Designing a binder for translation initiation factor 2 subunit beta

A binder at this site has to reconcile two kinds of chemistry. The target, translation initiation factor 2 subunit beta, presents a helix with greasy side chains among charged ones, and nearby a cysteine-rich patch of loops and strands. Covering the greasy surface sheds water favorably, but any polar group buried along the way needs a new partner.

The target sequence is: MEDYEKMLESAFEKMPKKNHEKDRFQIPDAITEIQGNKTLVRNFGDIASVLRREPAHMAKFLFKELATPGNIQGSALIFQRKLMKDQIQDKIVGYVKDFVLCKICGEPDTKFVKEGRITIIQCDACGGRSPYKAV

The starting design, a three-helix minibinder of 87 residues, is: SEKYHERKKKEYARIFKPLFDAMEKDGMLEDFSRDELLENLVYMIHEAKVKVAEAGGGEEKEQEAIRKVLRKMLKEIKEKYKEKLNN

Backbone model:
Amino acid sequence: MEDYEKMLESAFEKMPKKNHEKDRFQIPDAITEIQGNKTLVRNFGDIASVLRREPAHMAKFLFKELATPGNIQGSALIFQRKLMKDQIQDKIVGYVKDFVLCKICGEPDTKFVKEGRITIIQCDACGGRSPYKAV
Amino acid sequence: SEKYHERKKKEYARIFKPLFDAMEKDGMLEDFSRDELLENLVYMIHEAKVKVAEAGGGEEKEQEAIRKVLRKMLKEIKEKYKEKLNN
Repeated sequence: MEDYEKMLESAFEKMPKKNHEKDRFQIPDAITEIQGNKTLVRNFGDIASVLRREPAHMAKFLFKELATPGNIQGSALIFQRKLMKDQIQDKIVGYVKDFVLCKICGEPDTKFVKEGRITIIQCDACGGRSPYKAV
Repeated sequence: SEKYHERKKKEYARIFKPLFDAMEKDGMLEDFSRDELLENLVYMIHEAKVKVAEAGGGEEKEQEAIRKVLRKMLKEIKEKYKEKLNN
């Protein structure tokens, strides 16, 4: 009789880890440009499109997290302060973690769904449902 | 989506092929369908991840829960085979 327990453990070790699944999804790099006292993210619309989220929702989060006002102009996001690319990118990563990645399977194929008075994050990949954290 | 489900099913089919091949050779899988075992694995592993997430657990608890799913599957196959031999 084969040692099925050993074979099972070998198979388990070949399974993807949760962190490895997160590495499959690449968040686009913010293309930033400082103009006087302002900072532009020129590809903001493209980032929102990749994440399948409304630019306004992302912008509101970013303005709060970076403690600076701004506006959306076309496909660009404008901050009313000089900001380093890494500061902006870190907060975009935080947005993806909080609002885009499924808490259950780690896939980014999620959307906001309103059920009565509450909003949830619905995963199209695994069907998982997660709490929505208001901005 | 259907894309995610099918991707996981193919992935697990490849990963667990040596185990299932060995069990089939030994006559352990006579009462089981590989397709159904794989479908159940995709479902049960996802359910385990849900329960860990709801309890606030991290990666370590998730990995342990997955291990328990796998061991349960193996135990059920062995017990079904033993029942067959005793009838």

All structures and binding changes described here come from computation, and none is an experimental observation. Each trial alters the parent, meaning the best design so far, and is compared with it. Replaced residues always belong to the binder, and the residues they touch belong to the target.

Trial 1 makes the replacements Ser1His and Lys49Met. Ser1, at the binder's tip, forms a backbone hydrogen bond with target Ala125, while Lys49 in helix 2 grazes Ile104. Predicted affinity is essentially unchanged, and the parent stays. Met49 settles against Ile104, but His1 loses the bond and only brushes Asp124 and Ala125, so the effects may cancel.

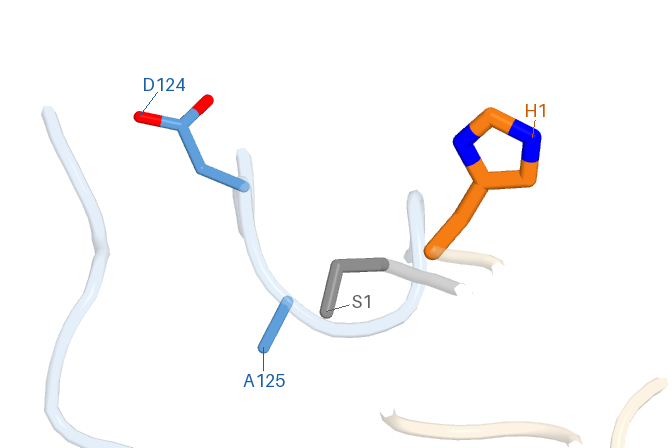
Ser1His beside target Asp124 and Ala125, with the old side chain gray, the new one orange and target residues blue. These views use one predicted model apiece and draw its polar contacts as dashes; the text follows the consensus of the predictions, so the two can differ.

Trial 2 pairs Ile15Asp with Lys78Arg. Ile15 in helix 1 rests on target Ala11, Lys14 and Met15, and Lys78 in helix 3 forms a salt bridge with Glu5. The result is a predicted loss, and both are dropped. No reliable bound arrangement emerges. Burying a carboxylate in a greasy patch is a plausible cause, though the arginine may contribute.

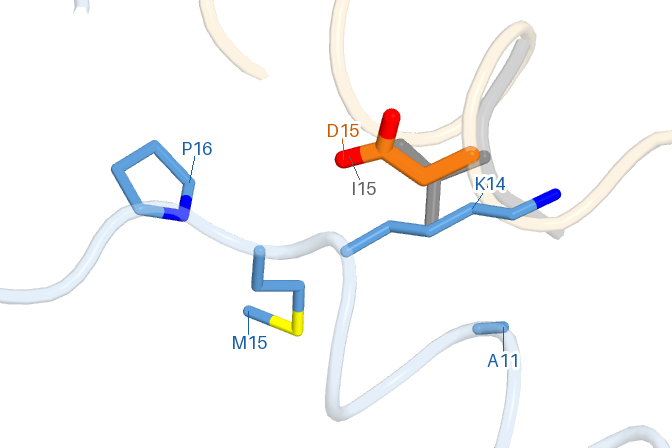
Ile15Asp with target Ala11, Lys14, Met15 and Pro16.

Trial 3 tries Val50Gln and Arg67Tyr. Val50 in helix 2 touches target Ile104, while Arg67 in helix 3 pairs with Glu9 and lies against Phe12. Predicted affinity is higher, making this the new parent. Gln50 lies along target Arg129 and hydrogen-bonds to its backbone, and binder His46 gains a bond to the backbone of Cys126. Tyr67 packs against Glu9 and Phe12 and hydrogen-bonds to the former. Satisfying exposed backbone may help, but the two replacements cannot be judged separately.

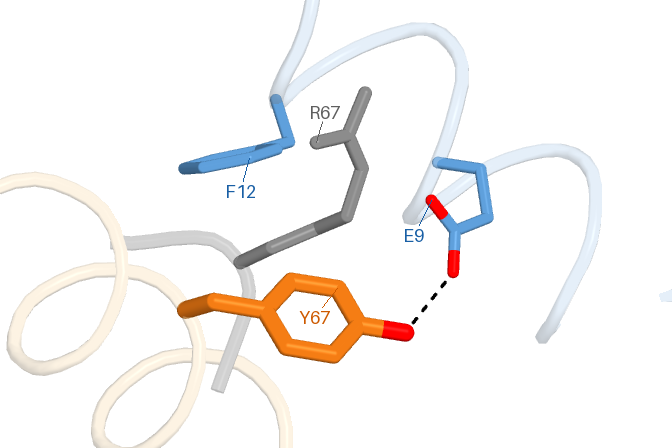
Arg67Tyr with target Glu9 and Phe12.

Trial 4 combines Ile15Tyr, Gln50Trp and Leu70Ile. Ile15 sits on the target's Ala11, Lys14 and Met15, Gln50 holds the Arg129 backbone, and Leu70 in helix 3 covers Leu8 and Phe12. A predicted loss leaves the parent in place. Tyr15 reaches additionally to Pro16, Ile70 keeps the same partners, and Trp50 touches Ile104 and Arg129 without the hydrogen bond. The added bulk perhaps fails to repay that lost bond.

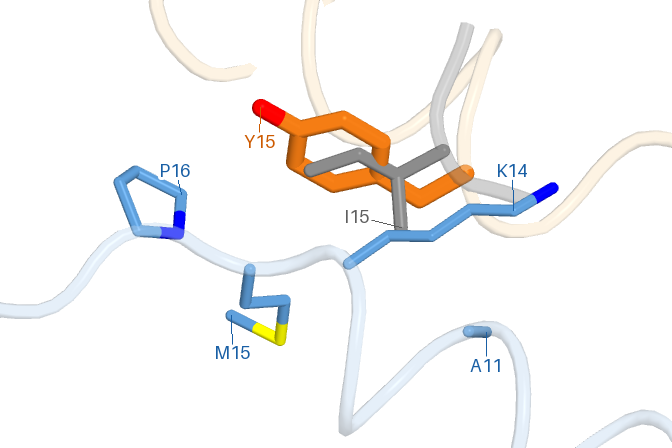
Ile15Tyr with target Ala11, Lys14, Met15 and Pro16.

Trial 5 brings Ser1His and Lys49Met together with Gln63Lys. In this parent, Ser1 bonds to the backbone of target Ala125, Lys49 leans on Ile104, and Gln63 in helix 3 touches Phe12 and Lys17. There is a predicted gain, and all three carry forward. His1 now lies on Cys126 and Gly127 and bonds to the Gly127 backbone, while Met49 keeps Ile104 and Lys63 keeps Phe12. The first two replacements were neutral in trial 1, so the difference could reflect either Lys63 or the changed parent.

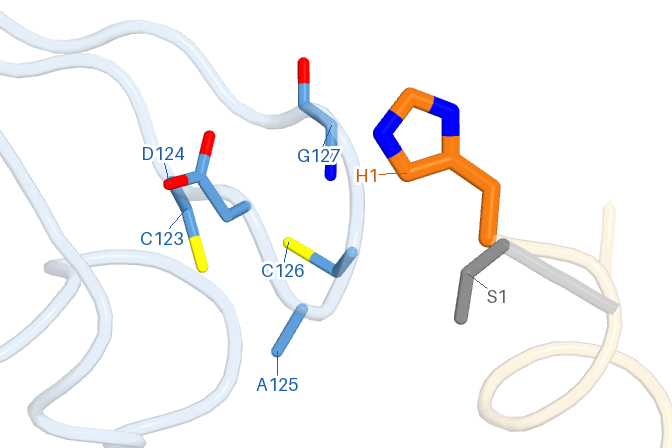
Ser1His with the target segment from Cys123 to Gly127.

Trial 6 makes Lys8Met and Ile15Val in helix 1. Lys8 only skims target Pro16, and Ile15 contacts Ala11, Lys14 and Met15. Predicted affinity rises, and the variant becomes the parent. Met8 and binder Tyr12 both now pack against Pro16, while Val15 retains all the isoleucine's partners. Better nonpolar cover of the proline ring is a likely explanation, possibly eased by the smaller valine.

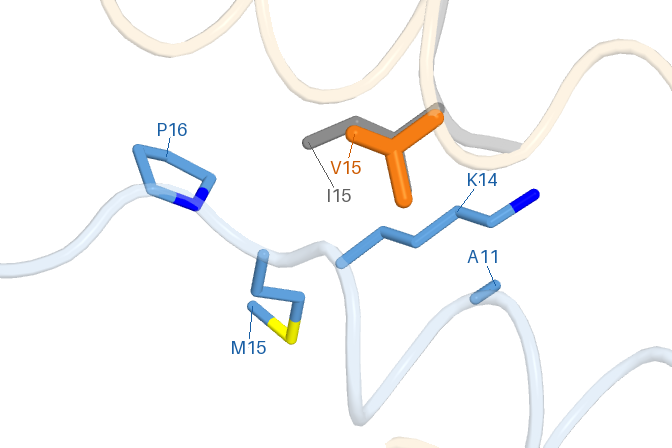
Ile15Val with target Ala11, Lys14, Met15 and Pro16.

Trial 7 introduces Asp35Glu, Tyr67Arg and Lys78Leu. Asp35 in helix 2 has no lasting contact, Tyr67 engages target Glu9 and Phe12, and Lys78 pairs with Glu5. Predicted affinity holds about level, so none is kept. Glu35 also lacks a steady partner, Arg67 restores the Glu9 salt bridge, and Leu78 exchanges its bridge for contact with target Tyr4. These may be roughly even trades.

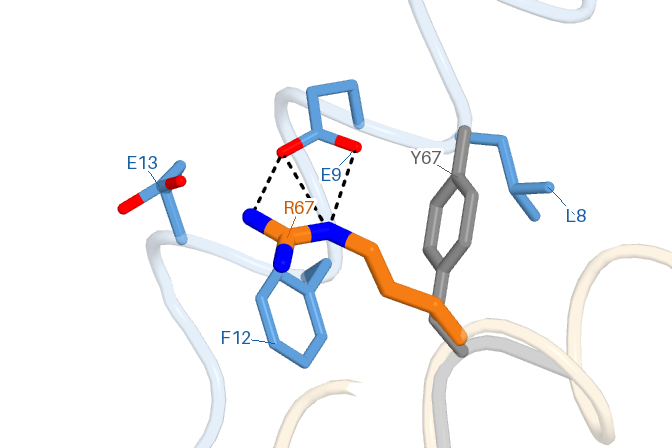
Tyr67Arg with target Leu8, Glu9, Phe12 and Glu13.

Trial 8 tests Met23Phe and Lys78Arg. Met23 in helix 1 lies against target Tyr4, and Lys78 bridges to Glu5. Predicted affinity is lower, and the parent stands. Phe23 still meets Tyr4, and Arg78 keeps the bridge while also touching that ring. The contacts do not explain the loss.

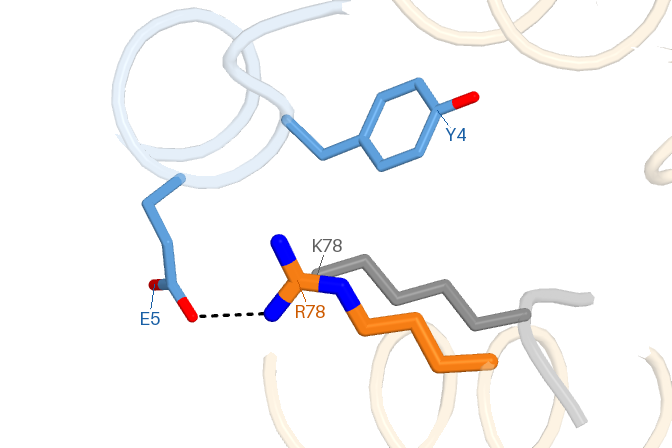
Lys78Arg with target Tyr4 and Glu5.

Trial 9 makes Tyr12Pro and Glu62Ala. Tyr12 in helix 1 covers target Met15 and Pro16, while Glu62 in helix 3 forms a salt bridge with Lys18. A large predicted loss rules the pair out. The complex cannot be modelled with confidence. Proline lacks the backbone NH that a helix needs and probably distorts helix 1, while alanine cannot form the bridge.

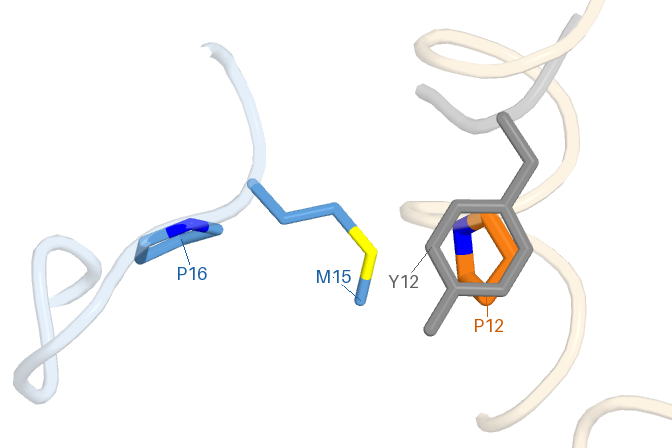
Tyr12Pro with target Met15 and Pro16.

Trial 10 combines Met8Asn, Val15Ile and Leu74Lys. Met8 rests on target Pro16, Val15 on Ala11, Lys14 and Met15, and Leu74 in helix 3 on Tyr4 and Glu5. Predicted affinity is much lower, and the variant is discarded. Its placement on the target is uncertain. Earlier parents tolerated Ile15, so suspicion falls more on the polar groups introduced at two nonpolar contacts.

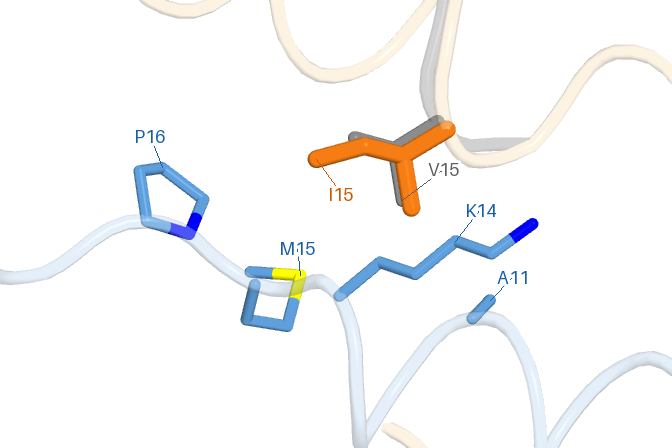
Val15Ile with target Ala11, Lys14, Met15 and Pro16.

Trial 11 tries His5Phe, Glu54Asn and Tyr67Met. His5 in helix 1 has no steady partner, Glu54 in helix 2 grazes target Arg129 and Pro131, and Tyr67 packs against Glu9 and Phe12, bonding to Glu9. The trial yields a predicted gain and a new parent. Phe5 lightly touches Cys126, Asn54 brushes Arg129, and Met67 keeps the packing without the bond. Binder Arg71 regains a salt bridge to Glu9, though Lys78 loses its bridge to Glu5. Flexible methionine may leave room for Arg71, but no replacement is isolated.

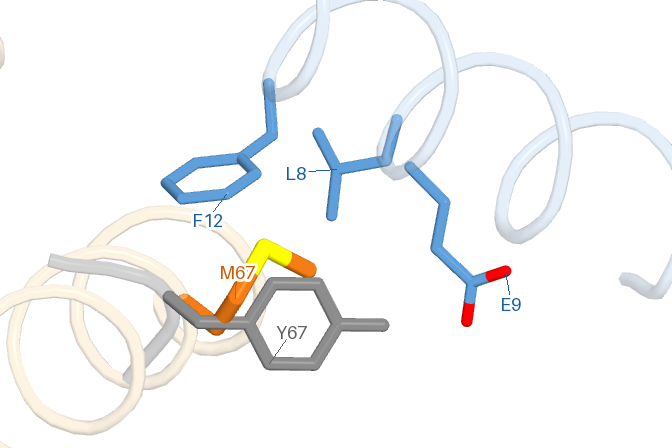
Tyr67Met with target Leu8, Glu9 and Phe12.

Trial 12 makes Leu70Arg and Leu74His. Both leucines contact target Leu8, and Leu74 also meets Tyr4. Predicted affinity falls sharply, and the leucines stay. Arg70 spreads across Leu8, Glu9 and Phe12 without a salt bridge, His74 touches Glu5 and Leu8 but leaves Tyr4, and several neighboring helix 3 contacts disappear. Burying polar groups against Leu8 probably costs more than the packing returns.

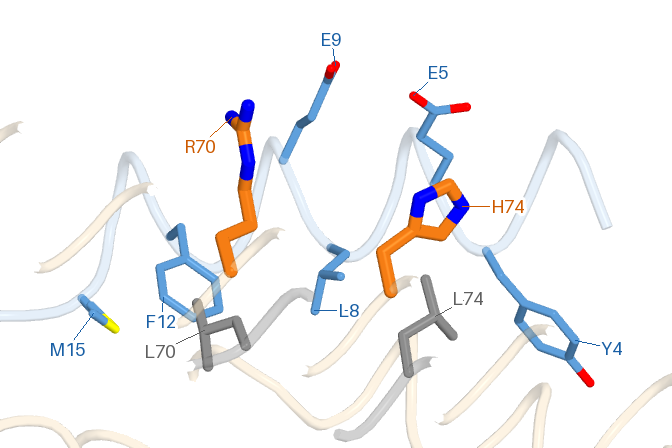
Leu70Arg and Leu74His with target Tyr4, Glu5, Leu8, Glu9, Phe12 and Met15.

Trial 13 pairs Met49Phe with Gln50Asn. Met49 lies against target Lys18 and Ile104, and Gln50 packs along Arg129 and bonds to its backbone. The predicted loss is large, and neither is adopted. Phe49 keeps the same partners, and Asn50 keeps the bond but packs on Ile104 instead. A rigid ring beside a shorter amide might shift helix 2, although the contacts hardly account for so large a drop.

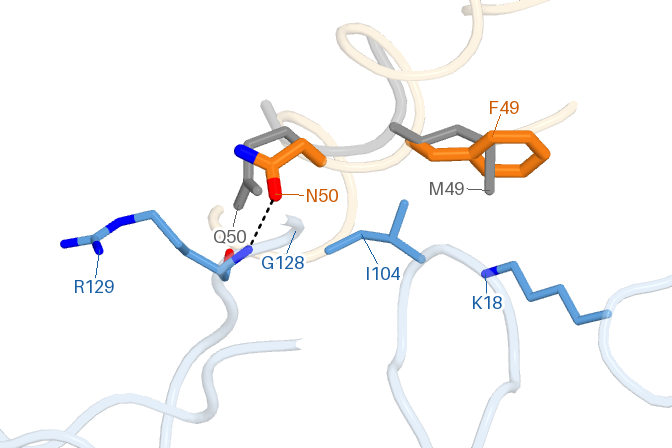
Gln50Asn and Met49Phe with target Lys18, Ile104, Gly128 and Arg129.

Trial 14 introduces Asp26Ile, Gln50Leu and Lys63Phe. Asp26 in helix 1 hydrogen-bonds to target Tyr4, Gln50 bonds to the Arg129 backbone, and Lys63 rests on Phe12. Predicted affinity is far lower, so the parent remains. No trustworthy binding geometry is found. Neither isoleucine nor leucine can make the side-chain hydrogen bond of the residue it displaces, which may explain the loss.

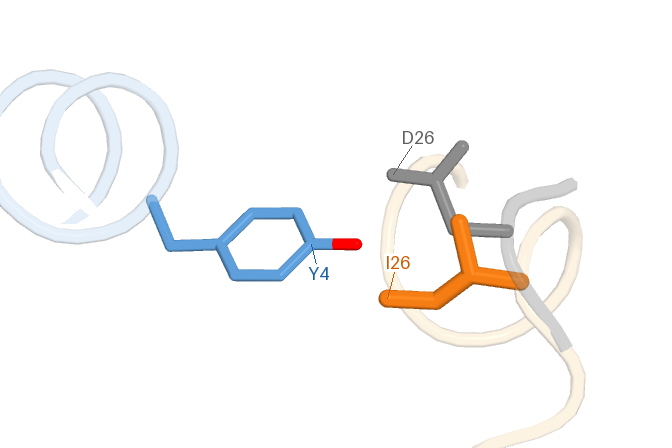
Asp26Ile near target Tyr4, with the variant laid onto the earlier design's pose.

Trial 15 makes Tyr4Phe and His46Gln. The binder's Tyr4 packs against target Cys105 and Cys126, while His46 in helix 2 covers Ile104 and Cys126 and bonds to the Cys126 backbone. Both are rejected after a large predicted loss. Phe4 keeps its partners and adds Ala125, whereas Gln46 loses the bond and only skims its neighbors. That points toward His46, though the missing tyrosine hydroxyl could matter too.

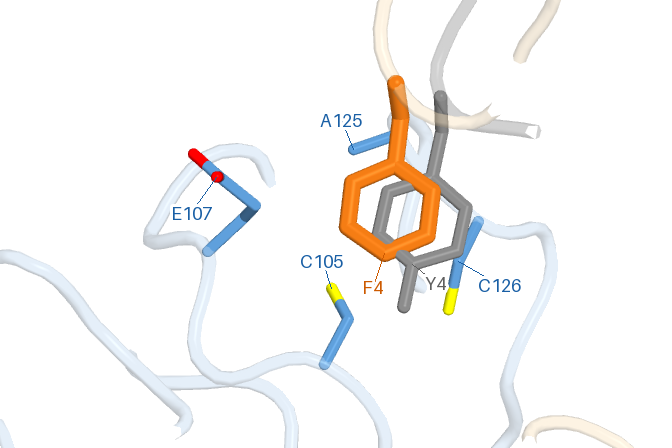
Binder Tyr4Phe with target Cys105, Glu107, Ala125 and Cys126.

Trial 16 tests Lys63Arg and Lys78Met. Lys63 lies on target Phe12, and Lys78 by now only grazes Tyr4. Predicted affinity barely moves, and the parent is retained. Arg63 and Met78 reproduce those contacts, suggesting some latitude at both positions.

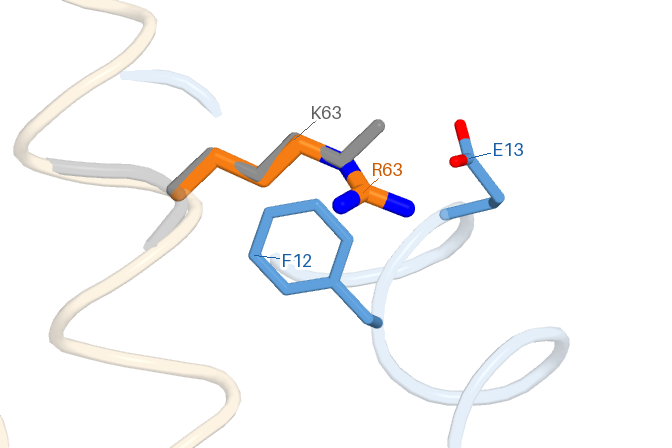
Lys63Arg with target Phe12 and Glu13.

The best design overall comes from trial 11, with a confidently modelled interface and a large predicted gain over the start. It carries Ser1His, His5Phe, Lys8Met, Ile15Val, Lys49Met, Val50Gln, Glu54Asn, Gln63Lys and Arg67Met.

Its sequence is: HEKYFERMKKEYARVFKPLFDAMEKDGMLEDFSRDELLENLVYMIHEAMQKVANAGGGEEKEKEAIMKVLRKMLKEIKEKYKEKLNN

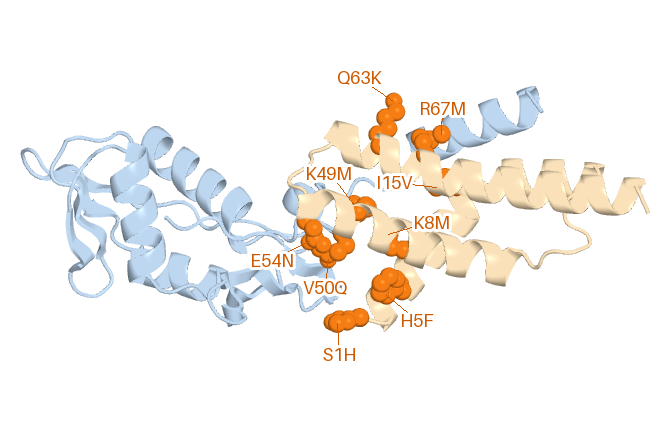
The final complex, with the target pale blue, the binder pale orange and side chains that differ from the start as orange spheres.

The predictions favor nonpolar cover for the target's Tyr4, Leu8, Ala11, Phe12, Met15 and Pro16. The binder supplies it with Met8, Tyr12, a compact Val15, Phe16, Leu19 and Met23 in helix 1, and Ile66, Met67, Leu70 and Leu74 in helix 3. At the cysteine-rich patch, they favor His46 and Gln50 bonding to target backbone, with flexible Met49 against Ile104 and binder His1 and Tyr4 against Cys126. Around the rim, binder Asp26 bonds to target Tyr4, and binder Arg7, Glu62 and Arg71 meet opposite charges, while positions 63 and 78 appear more forgiving.

Because the replacements came in groups, the cautions are inferences too. The predictions disfavor charged or polar side chains at binder positions 15, 70 and 74, proline within helix 1, added aromatic bulk at 15, 23, 49 or 50, and giving up the hydrogen-bonding side chains at 26, 46 and 50.